# Nanobody variants against a PilZ domain-containing protein

The target is a PilZ domain-containing protein from Pseudomonadota.

Target sequence: MQPIEHNYSEKRDFIRMKLDTPVTIRCEGRESVALCRDLSASGLLLEAQSELAPGDHLRVSIPSTHETLTGLELEARVVRCERLGPGRHSLGLSIVAIH

Starting nanobody, numbered sequentially along the chain: EVKLVESGGGLVQPGGSLRLSCAASGRTSGILGTGWYRQTPGKQRDLVAGIPNVGITMYGDSVKGRFTISRDNTKNTVYLQMNSLKPEDTAVYYCAALVFRVAVPRIAVYWGQGTQVTVSS

Co-folded model of the target and the binder:
């Protein structure tokens, strides 16, 4: 595969917000938990045990930890997937919609 | 479409305090998180503090324990309380926001113009 993250590499002018929070992902009626590492102009970076592939669509639910804020419900598409270890993958997601 | 305006910078003696404000206007409902960055001439912008809409606040190592970021959603304003200021905190402080744009469904980064903080005897 060609360099998959050149357009999504962090540059000095991009901000990156580390979330490090559990999120629920839902794809084709199946639900699981993933760790959302960060949010940036490139989208979301998740760590998950799911075997999602580039092009897959999913919903991501990020719960609010604050009583006066609602969480985020997102539609996203996998744009890259990298293996981190046995059963662990890094998923780069592009956000398609927020509900 | 989102405009960020920083205020609260100025000249202060070492050990002093300042409170920076970042007021957001325009299509603010798409803001996903806001942060403070600082830059000295000839250097890269460094993270000072960040407050995502969901998740935990984050701080640069050199400011932990001295600076506090907070948010008032009713005013669309993010604050940076800076205590125990040191000469090395001298920089231009920029507010930045991650914003999801519905019409072009992408996240964009918006920056303010910056506010100068000078810590000097």
């Amino acid at each position: 595969m060609q360099p998959i993250e050149h357009n999504y590499s962090e540059k000095r002018d991009f901000i990156r917000m580390k979330l490090d929070t559990p999120v629920t992902i839902r794809c084709e009626g199946r639900e699981s938990v993933a760790l959302c590492r960060d949010l940036s102009a490139s989208g979301l970076l998740l760590e998950a045990q799911s075997e999602l592939a580039p092009g897959d669509h999913l919903r991501v639910s990020i719960p609010s930890t604050h009583e006066t804020l609602t969480g985020l419900e997102l539609e996203a598409r996998v744009v890259r997937c990298e293996r981190l270890g046995p059963g662990r993958h890094s998923l780069g997601l592009s956000i398609v919609a927020i509900h | 479409e989102v405009k960020l305006v920083e205020s609260g910078g100025g000249l202060v003696q070492p050990g002093g305090s300042l409170r920076l404000s970042c007021a957001a206007s325009g299509r603010t409902s798409g803001i996903l998180g806001t942060g403070w960055y600082r830059q000295t001439p000839g250097k890269q912008r460094d993270l000072v503090a960040g407050i995502p809409n969901v998740g935990i606040t984050m701080y640069g190592d050199s400011v932990k324990g001295r600076f506090t970021i907070s948010r008032d959603n009713t005013k669309n304003t993010v604050y940076l309380q800076m205590n125990s200021l040191k000469p090395e905190d001298t920089a231009v402080y920029y507010c930045a926001a991650l914003v999801f744009r519905v019409a072009v469904p992408r996240i964009a980064v918006y920056w303010g113009q910056g506010t100068q903080v000078t810590v000097s005897s």

All structures and binding outcomes described here come from computation, and none has been measured.

## CDR1 and CDR3

The first candidate carries p.Gly33Met in CDR1, where the binder's glycine only grazes target Met17. The mutation is predicted to be deleterious, so the starting sequence remains the working design. The variant cannot be placed reliably on the target, possibly because this position has no room for a long side chain.

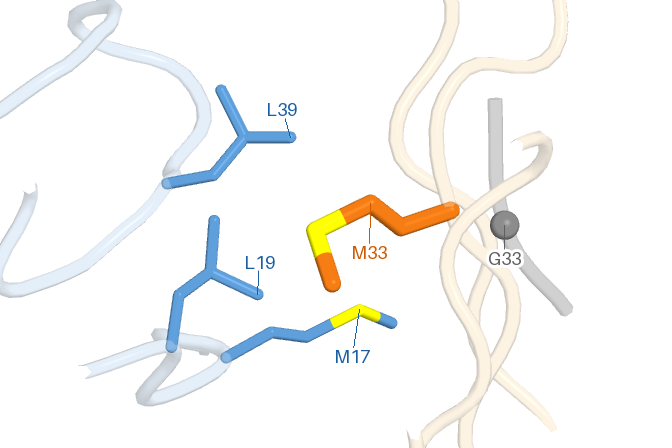
Binder p.Gly33Met with target Met17, Leu19 and Leu39, showing the old side chain in gray, the new one in orange and target residues in blue. Only one of the repeated predictions is pictured each time, with dashes for its possible hydrogen bonds; a bond that most other predictions lack is treated as absent in the text.

The next candidate combines p.Leu32Phe, p.Thr34Phe and p.Val109Asn. Binder Leu32 rests against target Leu39, Leu72 and Ile98, Thr34 brushes target Met17, and Val109 contacts target Ile15. Predicted affinity is lower. No dependable binding geometry emerges, and the added aromatic bulk cannot be separated from the new polarity at position 109.

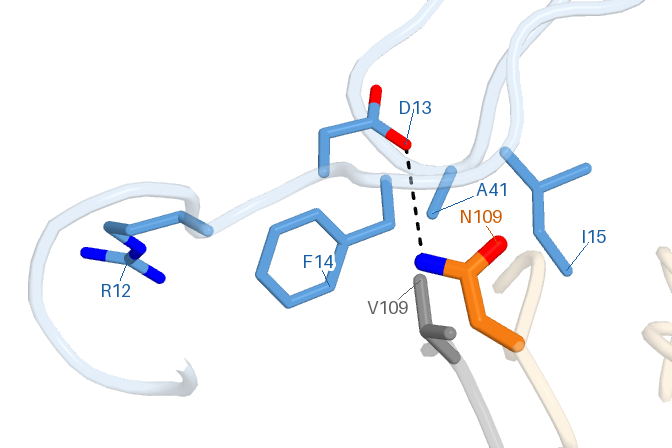
Binder p.Val109Asn with target Arg12, Asp13, Phe14, Ile15 and Ala41.

In CDR3, p.Ile107Pro replaces a side chain that lies against target Ser40, Ala41 and Ile95. This is expected to hurt binding. The binder's placement becomes uncertain; proline both shortens the side chain's reach and constrains the backbone, and either could matter.

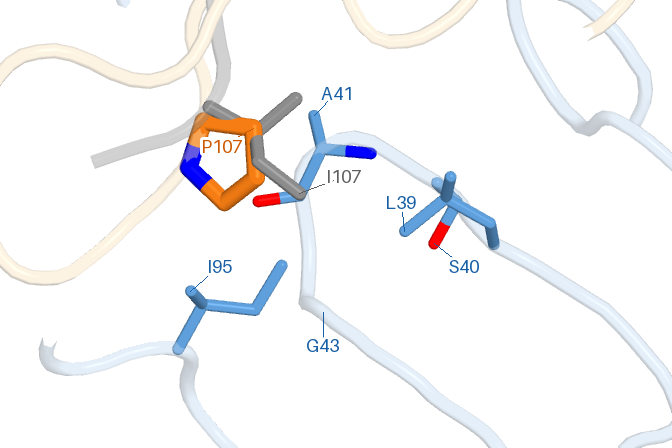
Binder p.Ile107Pro with target Leu39, Ser40, Ala41, Gly43 and Ile95.

The mutation p.Ile107Leu exchanges the same isoleucine for its isomer. It is predicted to destabilize the complex, again leaving no trustworthy pose. Since size and hydrophobicity are preserved, the result suggests that isoleucine's shape, with its branch next to the backbone, matters here.

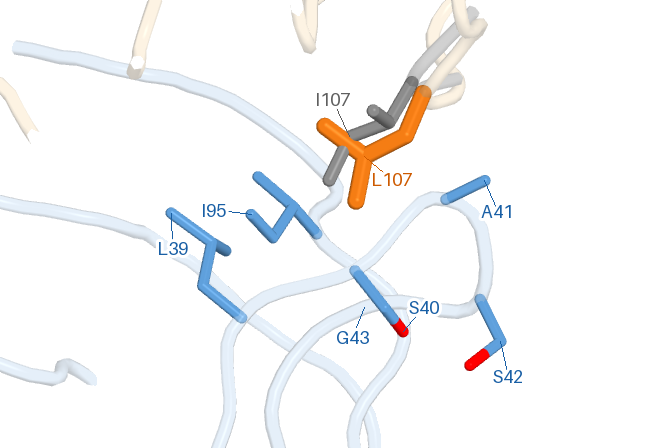
Binder p.Ile107Leu with target Leu39 through Gly43 and Ile95.

## CDR2 and the surfaces around target Leu72 and Met17

One candidate joins p.Val54Asp, p.Gly55Ser and p.Phe100Tyr. Binder Val54 nestles among target Ile62, Ser64, Gly71 and Leu72, Gly55 skims target Leu19 and Thr65, and Phe100 covers target Ile95, Ala97 and Ile98. The combination is predicted to be deleterious and yields no reliable pose. Charged or polar groups may be costly in these largely nonpolar contacts, although no single mutation can be blamed.

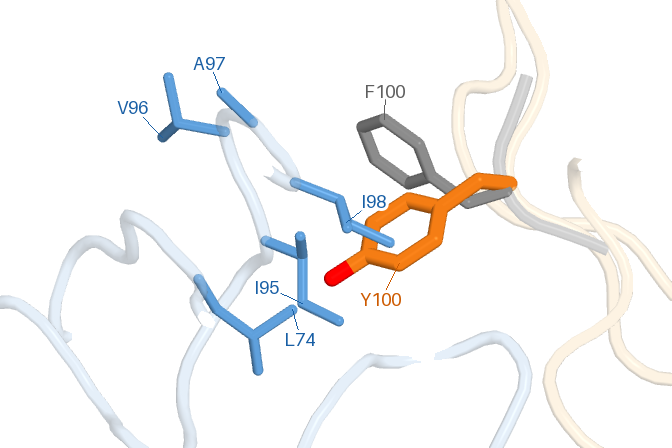
Binder p.Phe100Tyr, superimposed on the earlier design's pose, with target Leu74 and Ile95 through Ile98.

In CDR2, p.Asn53Ser shortens a residue in marginal contact with target Leu69. Predicted affinity is higher, and this candidate becomes the working design. The serine lightly touches target Leu72, while binder Ala96 loses its packing against target Ile15. These contacts do not explain the gain.

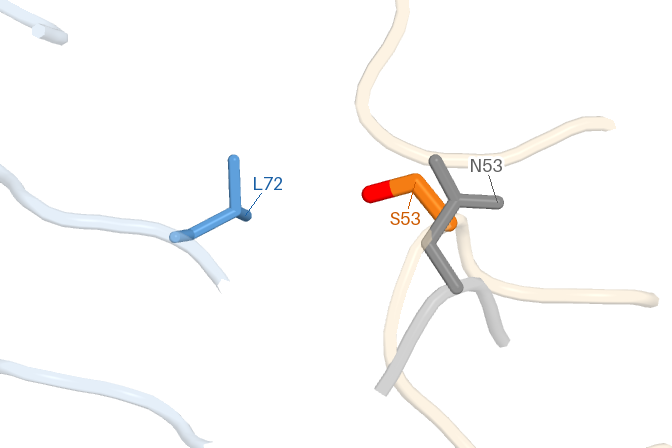
Binder p.Asn53Ser with target Leu72.

The CDR1 mutation p.Thr34Met lengthens a residue at the fringe of target Met17. The modelled interface deteriorates. Methionine makes no closer contact than threonine did, although binder Val54 now packs against target Ser64. The cost may lie in how the nanobody accommodates the longer side chain.

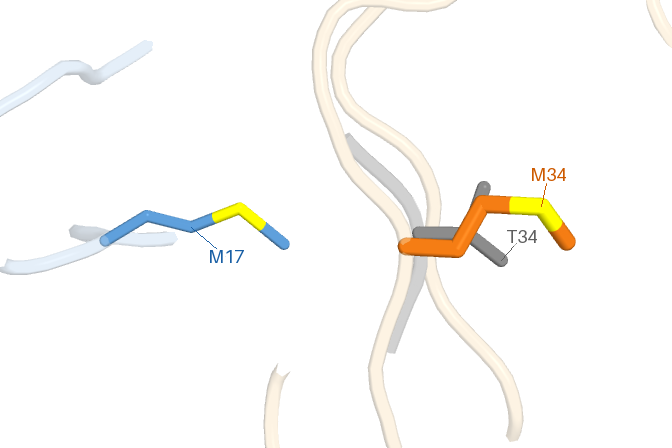
Binder p.Thr34Met with target Met17.

## CDR3 and its neighboring contacts

With p.Leu98Val, the binder has a shorter side chain where leucine spans target Ile15, Met17, Leu39 and Ser40. Predicted affinity is far lower, and the binding geometry is unresolved. Valine probably lacks the reach to bridge these two stretches of the target.

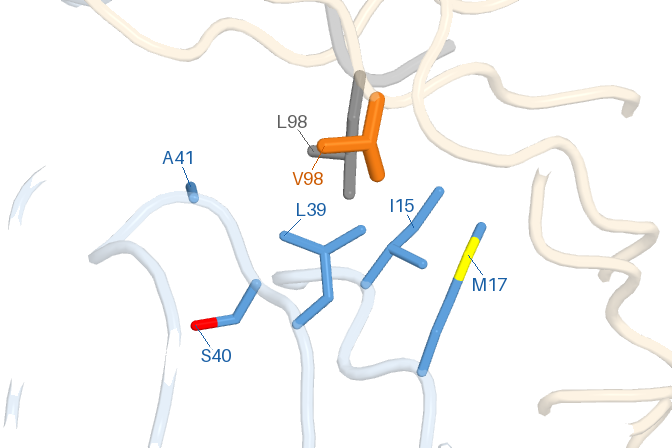
Binder p.Leu98Val with target Ile15, Met17, Leu39, Ser40 and Ala41.

Another candidate combines p.Val102Pro, p.Pro105Glu and p.Arg106Glu. Binder Val102 and Arg106 have no persistent target contact, and Pro105 only grazes target Ile95 and Val96. The modelled interface improves greatly, and all three mutations enter the working design. Glu105 now packs against target Val96 and binder Val54 against target Ser64, while positions 102 and 106 still lack steady contacts. Altered loop shape or a more negative charge may contribute, but the individual effects are not isolated.

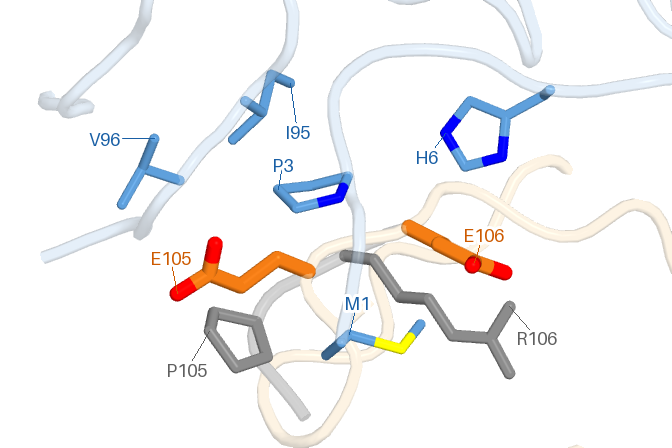
Binder p.Pro105Glu and p.Arg106Glu with target Met1, Pro3, His6, Ile95 and Val96.

The mutation p.Ile107His puts a polar ring where isoleucine meets target Ser40, Ala41 and Ile95. It is predicted to be strongly deleterious. Histidine hydrogen-bonds to the backbone of target Ala41 and packs against target Ala41, Gly43 and Ile95, but the binder shifts. Its Ile56 gains target Thr65, while its Val54, Glu105 and Trp111 lose target Ser64, Val96 and Phe14, respectively. Fitting the ring apparently costs more than the hydrogen bond returns.

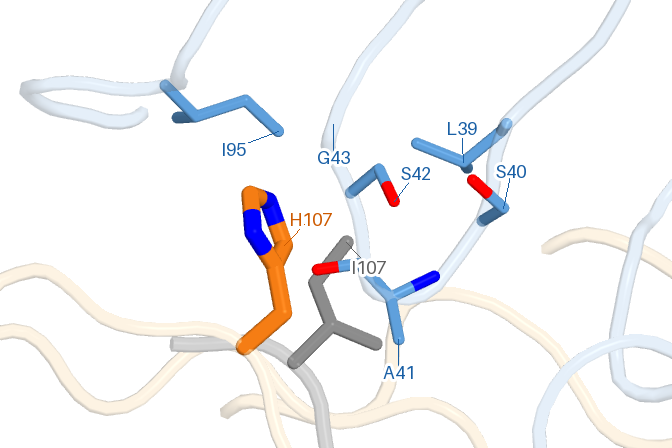
Binder p.Ile107His with target Leu39 through Gly43 and Ile95.

Next, p.Met58Glu, p.Glu105Arg and p.Ile107Leu are made together. Binder Met58 contacts target Met17 and Lys18, Glu105 contacts target Val96, and Ile107 contacts target Ser40, Ala41 and Ile95. The set is expected to hurt considerably. In a displaced pose, Glu58 and Arg105 merely brush target Lys18 and Ile98, respectively, and Leu107 rests on target Ala41 and Ile98. Binder Phe100 gains target Leu72, but Leu32 loses target Leu39 and Pro52 loses target Met17 and Leu19. Leu107, unfavorable alone earlier, plausibly contributes.

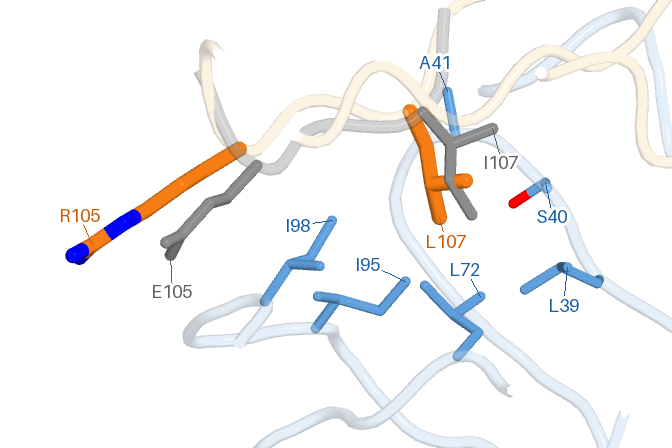
Binder p.Ile107Leu and p.Glu105Arg, with the old binder superimposed on the new pose, beside target Leu39, Ser40, Ala41, Leu72, Ile95 and Ile98.

## CDR2 and the target Ala41–Ile95 patch

In CDR2, p.Pro52Ala replaces a proline lying against target Met17 and Leu19. The mutation is predicted to stabilize the complex and joins the working design. Alanine touches those residues only lightly, but the backbone of binder Val54 now hydrogen-bonds with target Thr65, including its backbone, and binder Ile56 meets target Leu19. Binder Tyr37, Val54 and Met58 lose packing with target Phe14, Ser64 and Lys18, respectively. Removing proline's constraint may let the loop settle into better hydrogen-bonding geometry.

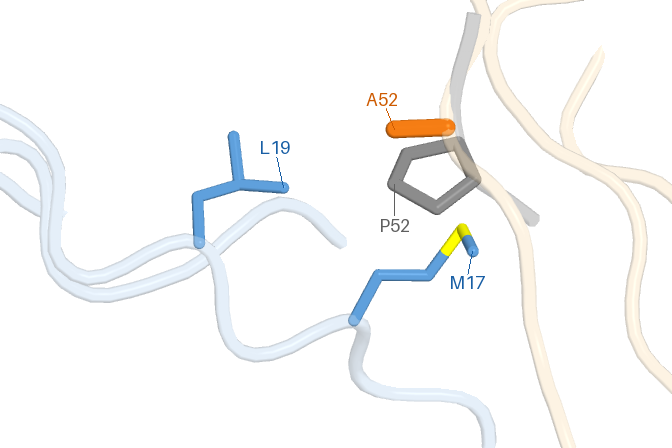
Binder p.Pro52Ala with target Met17 and Leu19.

The mutation p.Ile107Glu introduces a charge where isoleucine contacts target Ser40, Ala41 and Ile95. Predicted affinity is lower. Glutamate retains packing with target Ala41 and Ile95 and hydrogen-bonds to the latter's backbone. Binder Ala52 and Leu98 gain target Met17 and Ala41, respectively, whereas Glu105 loses target Val96 and Trp111 loses target Ile15. The new bond may not repay the cost of partly burying a carboxylate.

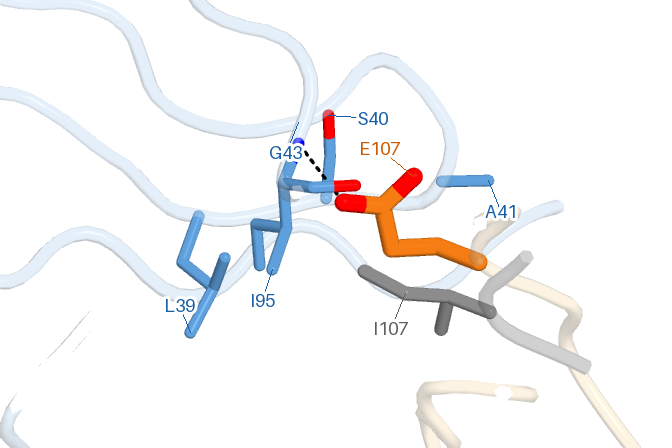
Binder p.Ile107Glu with target Leu39, Ser40, Ala41, Gly43 and Ile95.

A further candidate carries p.Ser53Met, p.Val54Leu and p.Ile107Tyr. Binder Ser53 skims target Leu69, Thr70 and Leu72, Val54 packs against target Ile62, Gly71 and Leu72, and Ile107 sits on target Ser40, Ala41 and Ile95. The modelled interface deteriorates sharply.

Met53 reaches target Leu72, and Leu54 keeps the bonds to target Thr65 but loses target Gly71. Tyr107 contacts target Ala41, Gly43 and Ile95, hydrogen-bonding to the Ile95 backbone. The binder moves, with Leu98 trading target Ile15 and Met17 for Ala41, and Phe100 losing target Ala97. The combined bulk probably pushes it out of register.

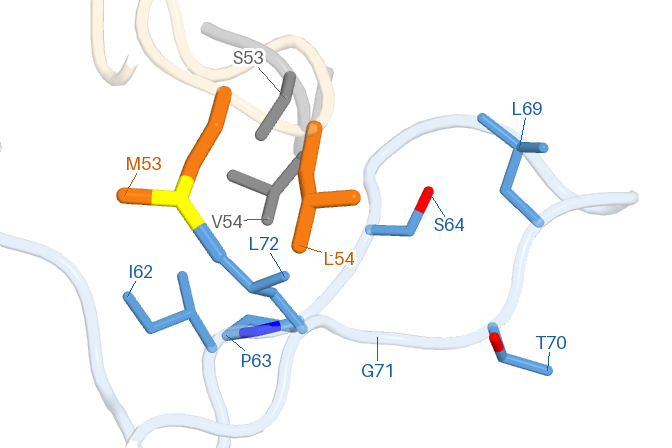
Binder p.Val54Leu and p.Ser53Met with target Ile62 through Ser64 and Leu69 through Leu72.

On its own, p.Val54Leu enlarges the side chain facing target Ile62, Gly71 and Leu72. It is predicted to be deleterious. Leucine preserves that packing and the bonds to target Thr65, and its backbone adds a hydrogen bond to target Ser64. The contacts offer no clear reason for the decline.

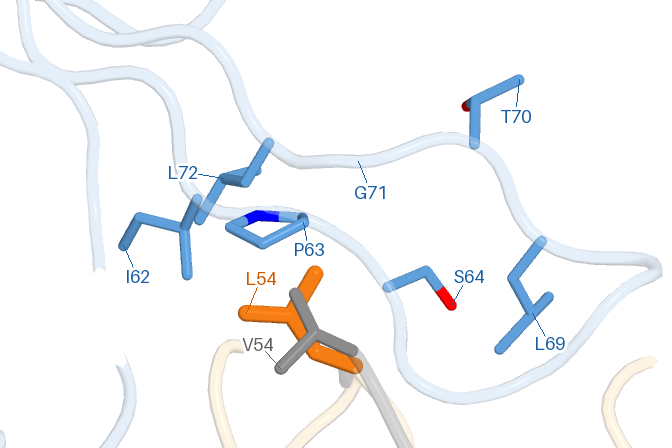
Binder p.Val54Leu with target Ile62 through Ser64 and Leu69 through Leu72.

## The target's N-terminal segment and the surface around Ile98

Made alone, p.Met58Glu replaces a CDR2 methionine resting on target Met17. The change is predicted to be neutral and is not carried forward. Glutamate packs against target Lys18 and hydrogen-bonds to its backbone, which may offset the lost nonpolar contact.

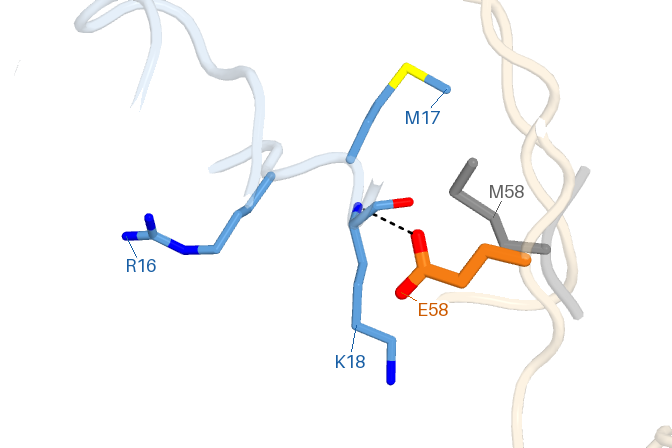
Binder p.Met58Glu with target Arg16, Met17 and Lys18.

In CDR3, p.Ala108Gly removes a methyl group that has no lasting target contact. Predicted affinity is essentially unchanged, and the working design keeps alanine. Glycine likewise makes no steady contact, which probably explains the tolerance, though binder Val54 regains target Ser64.

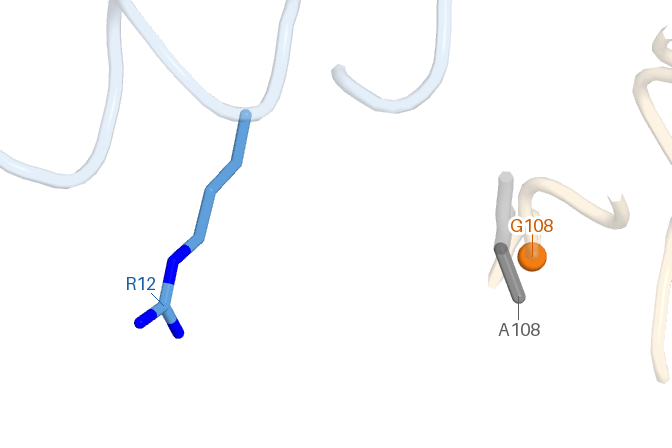
Binder p.Ala108Gly with target Arg12.

The combination of p.Leu32Phe, p.Ile51Phe and p.Phe100Leu alters each CDR. Binder Leu32 contacts target Leu39 and Ile98, Ile51 grazes target Met17, and Phe100 lies along target Ile95 through Ile98. This candidate is predicted to destabilize the complex severely, and no credible pose results. Crowding by the new rings and loss of the ring at position 100 are both possible causes.

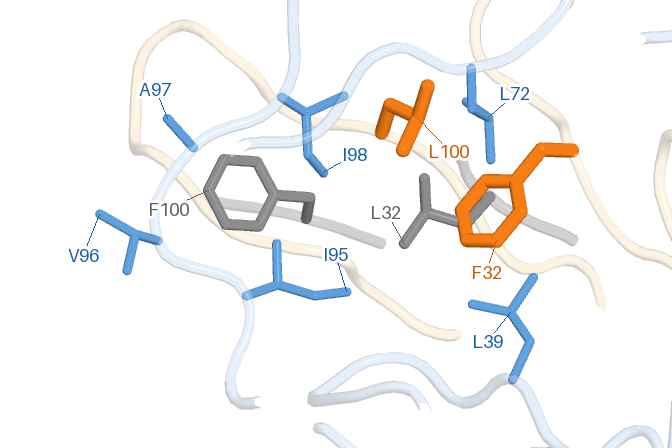
Binder p.Leu32Phe and p.Phe100Leu with target Leu39, Leu72 and Ile95 through Ile98.

## The whole interface

The best design in the series carries p.Pro52Ala, p.Asn53Ser, p.Val102Pro, p.Pro105Glu and p.Arg106Glu. Its predicted affinity is far higher than that of the starting nanobody, and its interface is modelled with confidence.

Final sequence: EVKLVESGGGLVQPGGSLRLSCAASGRTSGILGTGWYRQTPGKQRDLVAGIASVGITMYGDSVKGRFTISRDNTKNTVYLQMNSLKPEDTAVYYCAALVFRPAVEEIAVYWGQGTQVTVSS

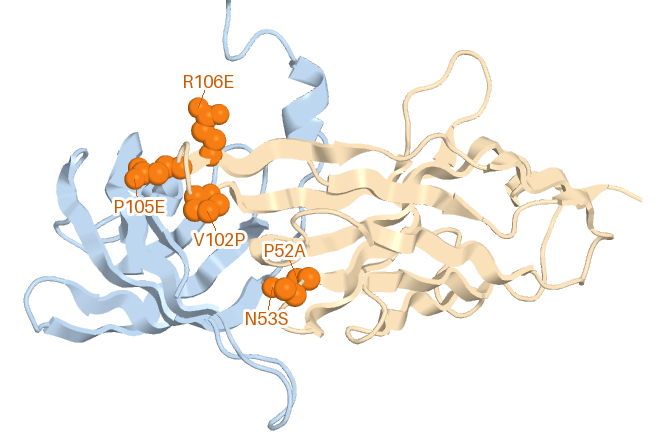
The final complex, with the target in pale blue, the binder in pale orange and side chains that differ from the start as orange spheres.

The predictions favor a binder that meets this target with closely fitted hydrophobic side chains. In CDR3, Leu98 bridges target Ile15, Met17, Leu39 and Ser40, and appears to need its full length. Ile107 fits target Ser40, Ala41 and Ile95, and is preferred to proline, leucine, histidine and glutamate. Binder Phe100 covers target Ile95 through Ile98, Leu32 meets target Leu39 and Ile98, and Val109 joins framework Tyr37, Arg45 and Trp111 around target Phe14 and Ile15. These residues look worth retaining, although none is varied alone.

In CDR2, the models prefer small residues at positions 52 and 53 and valine at 54, with its side chain against target Ile62, Gly71 and Leu72 and its backbone bonded to target Thr65. Binder Ile56 and Met58 extend the packing across target Met17, Leu19 and Thr21. In CDR3, Pro102, Glu105 and Glu106 are favored as a group, while the binder tolerates glutamate at 58 and glycine at 108.

The predictions argue against long side chains at binder positions 33 and 34, enlarging Val54, shortening Leu98 and replacing Ile107. At position 107 in particular, they favor preserving the nonpolar fit over gaining a hydrogen bond to the target backbone.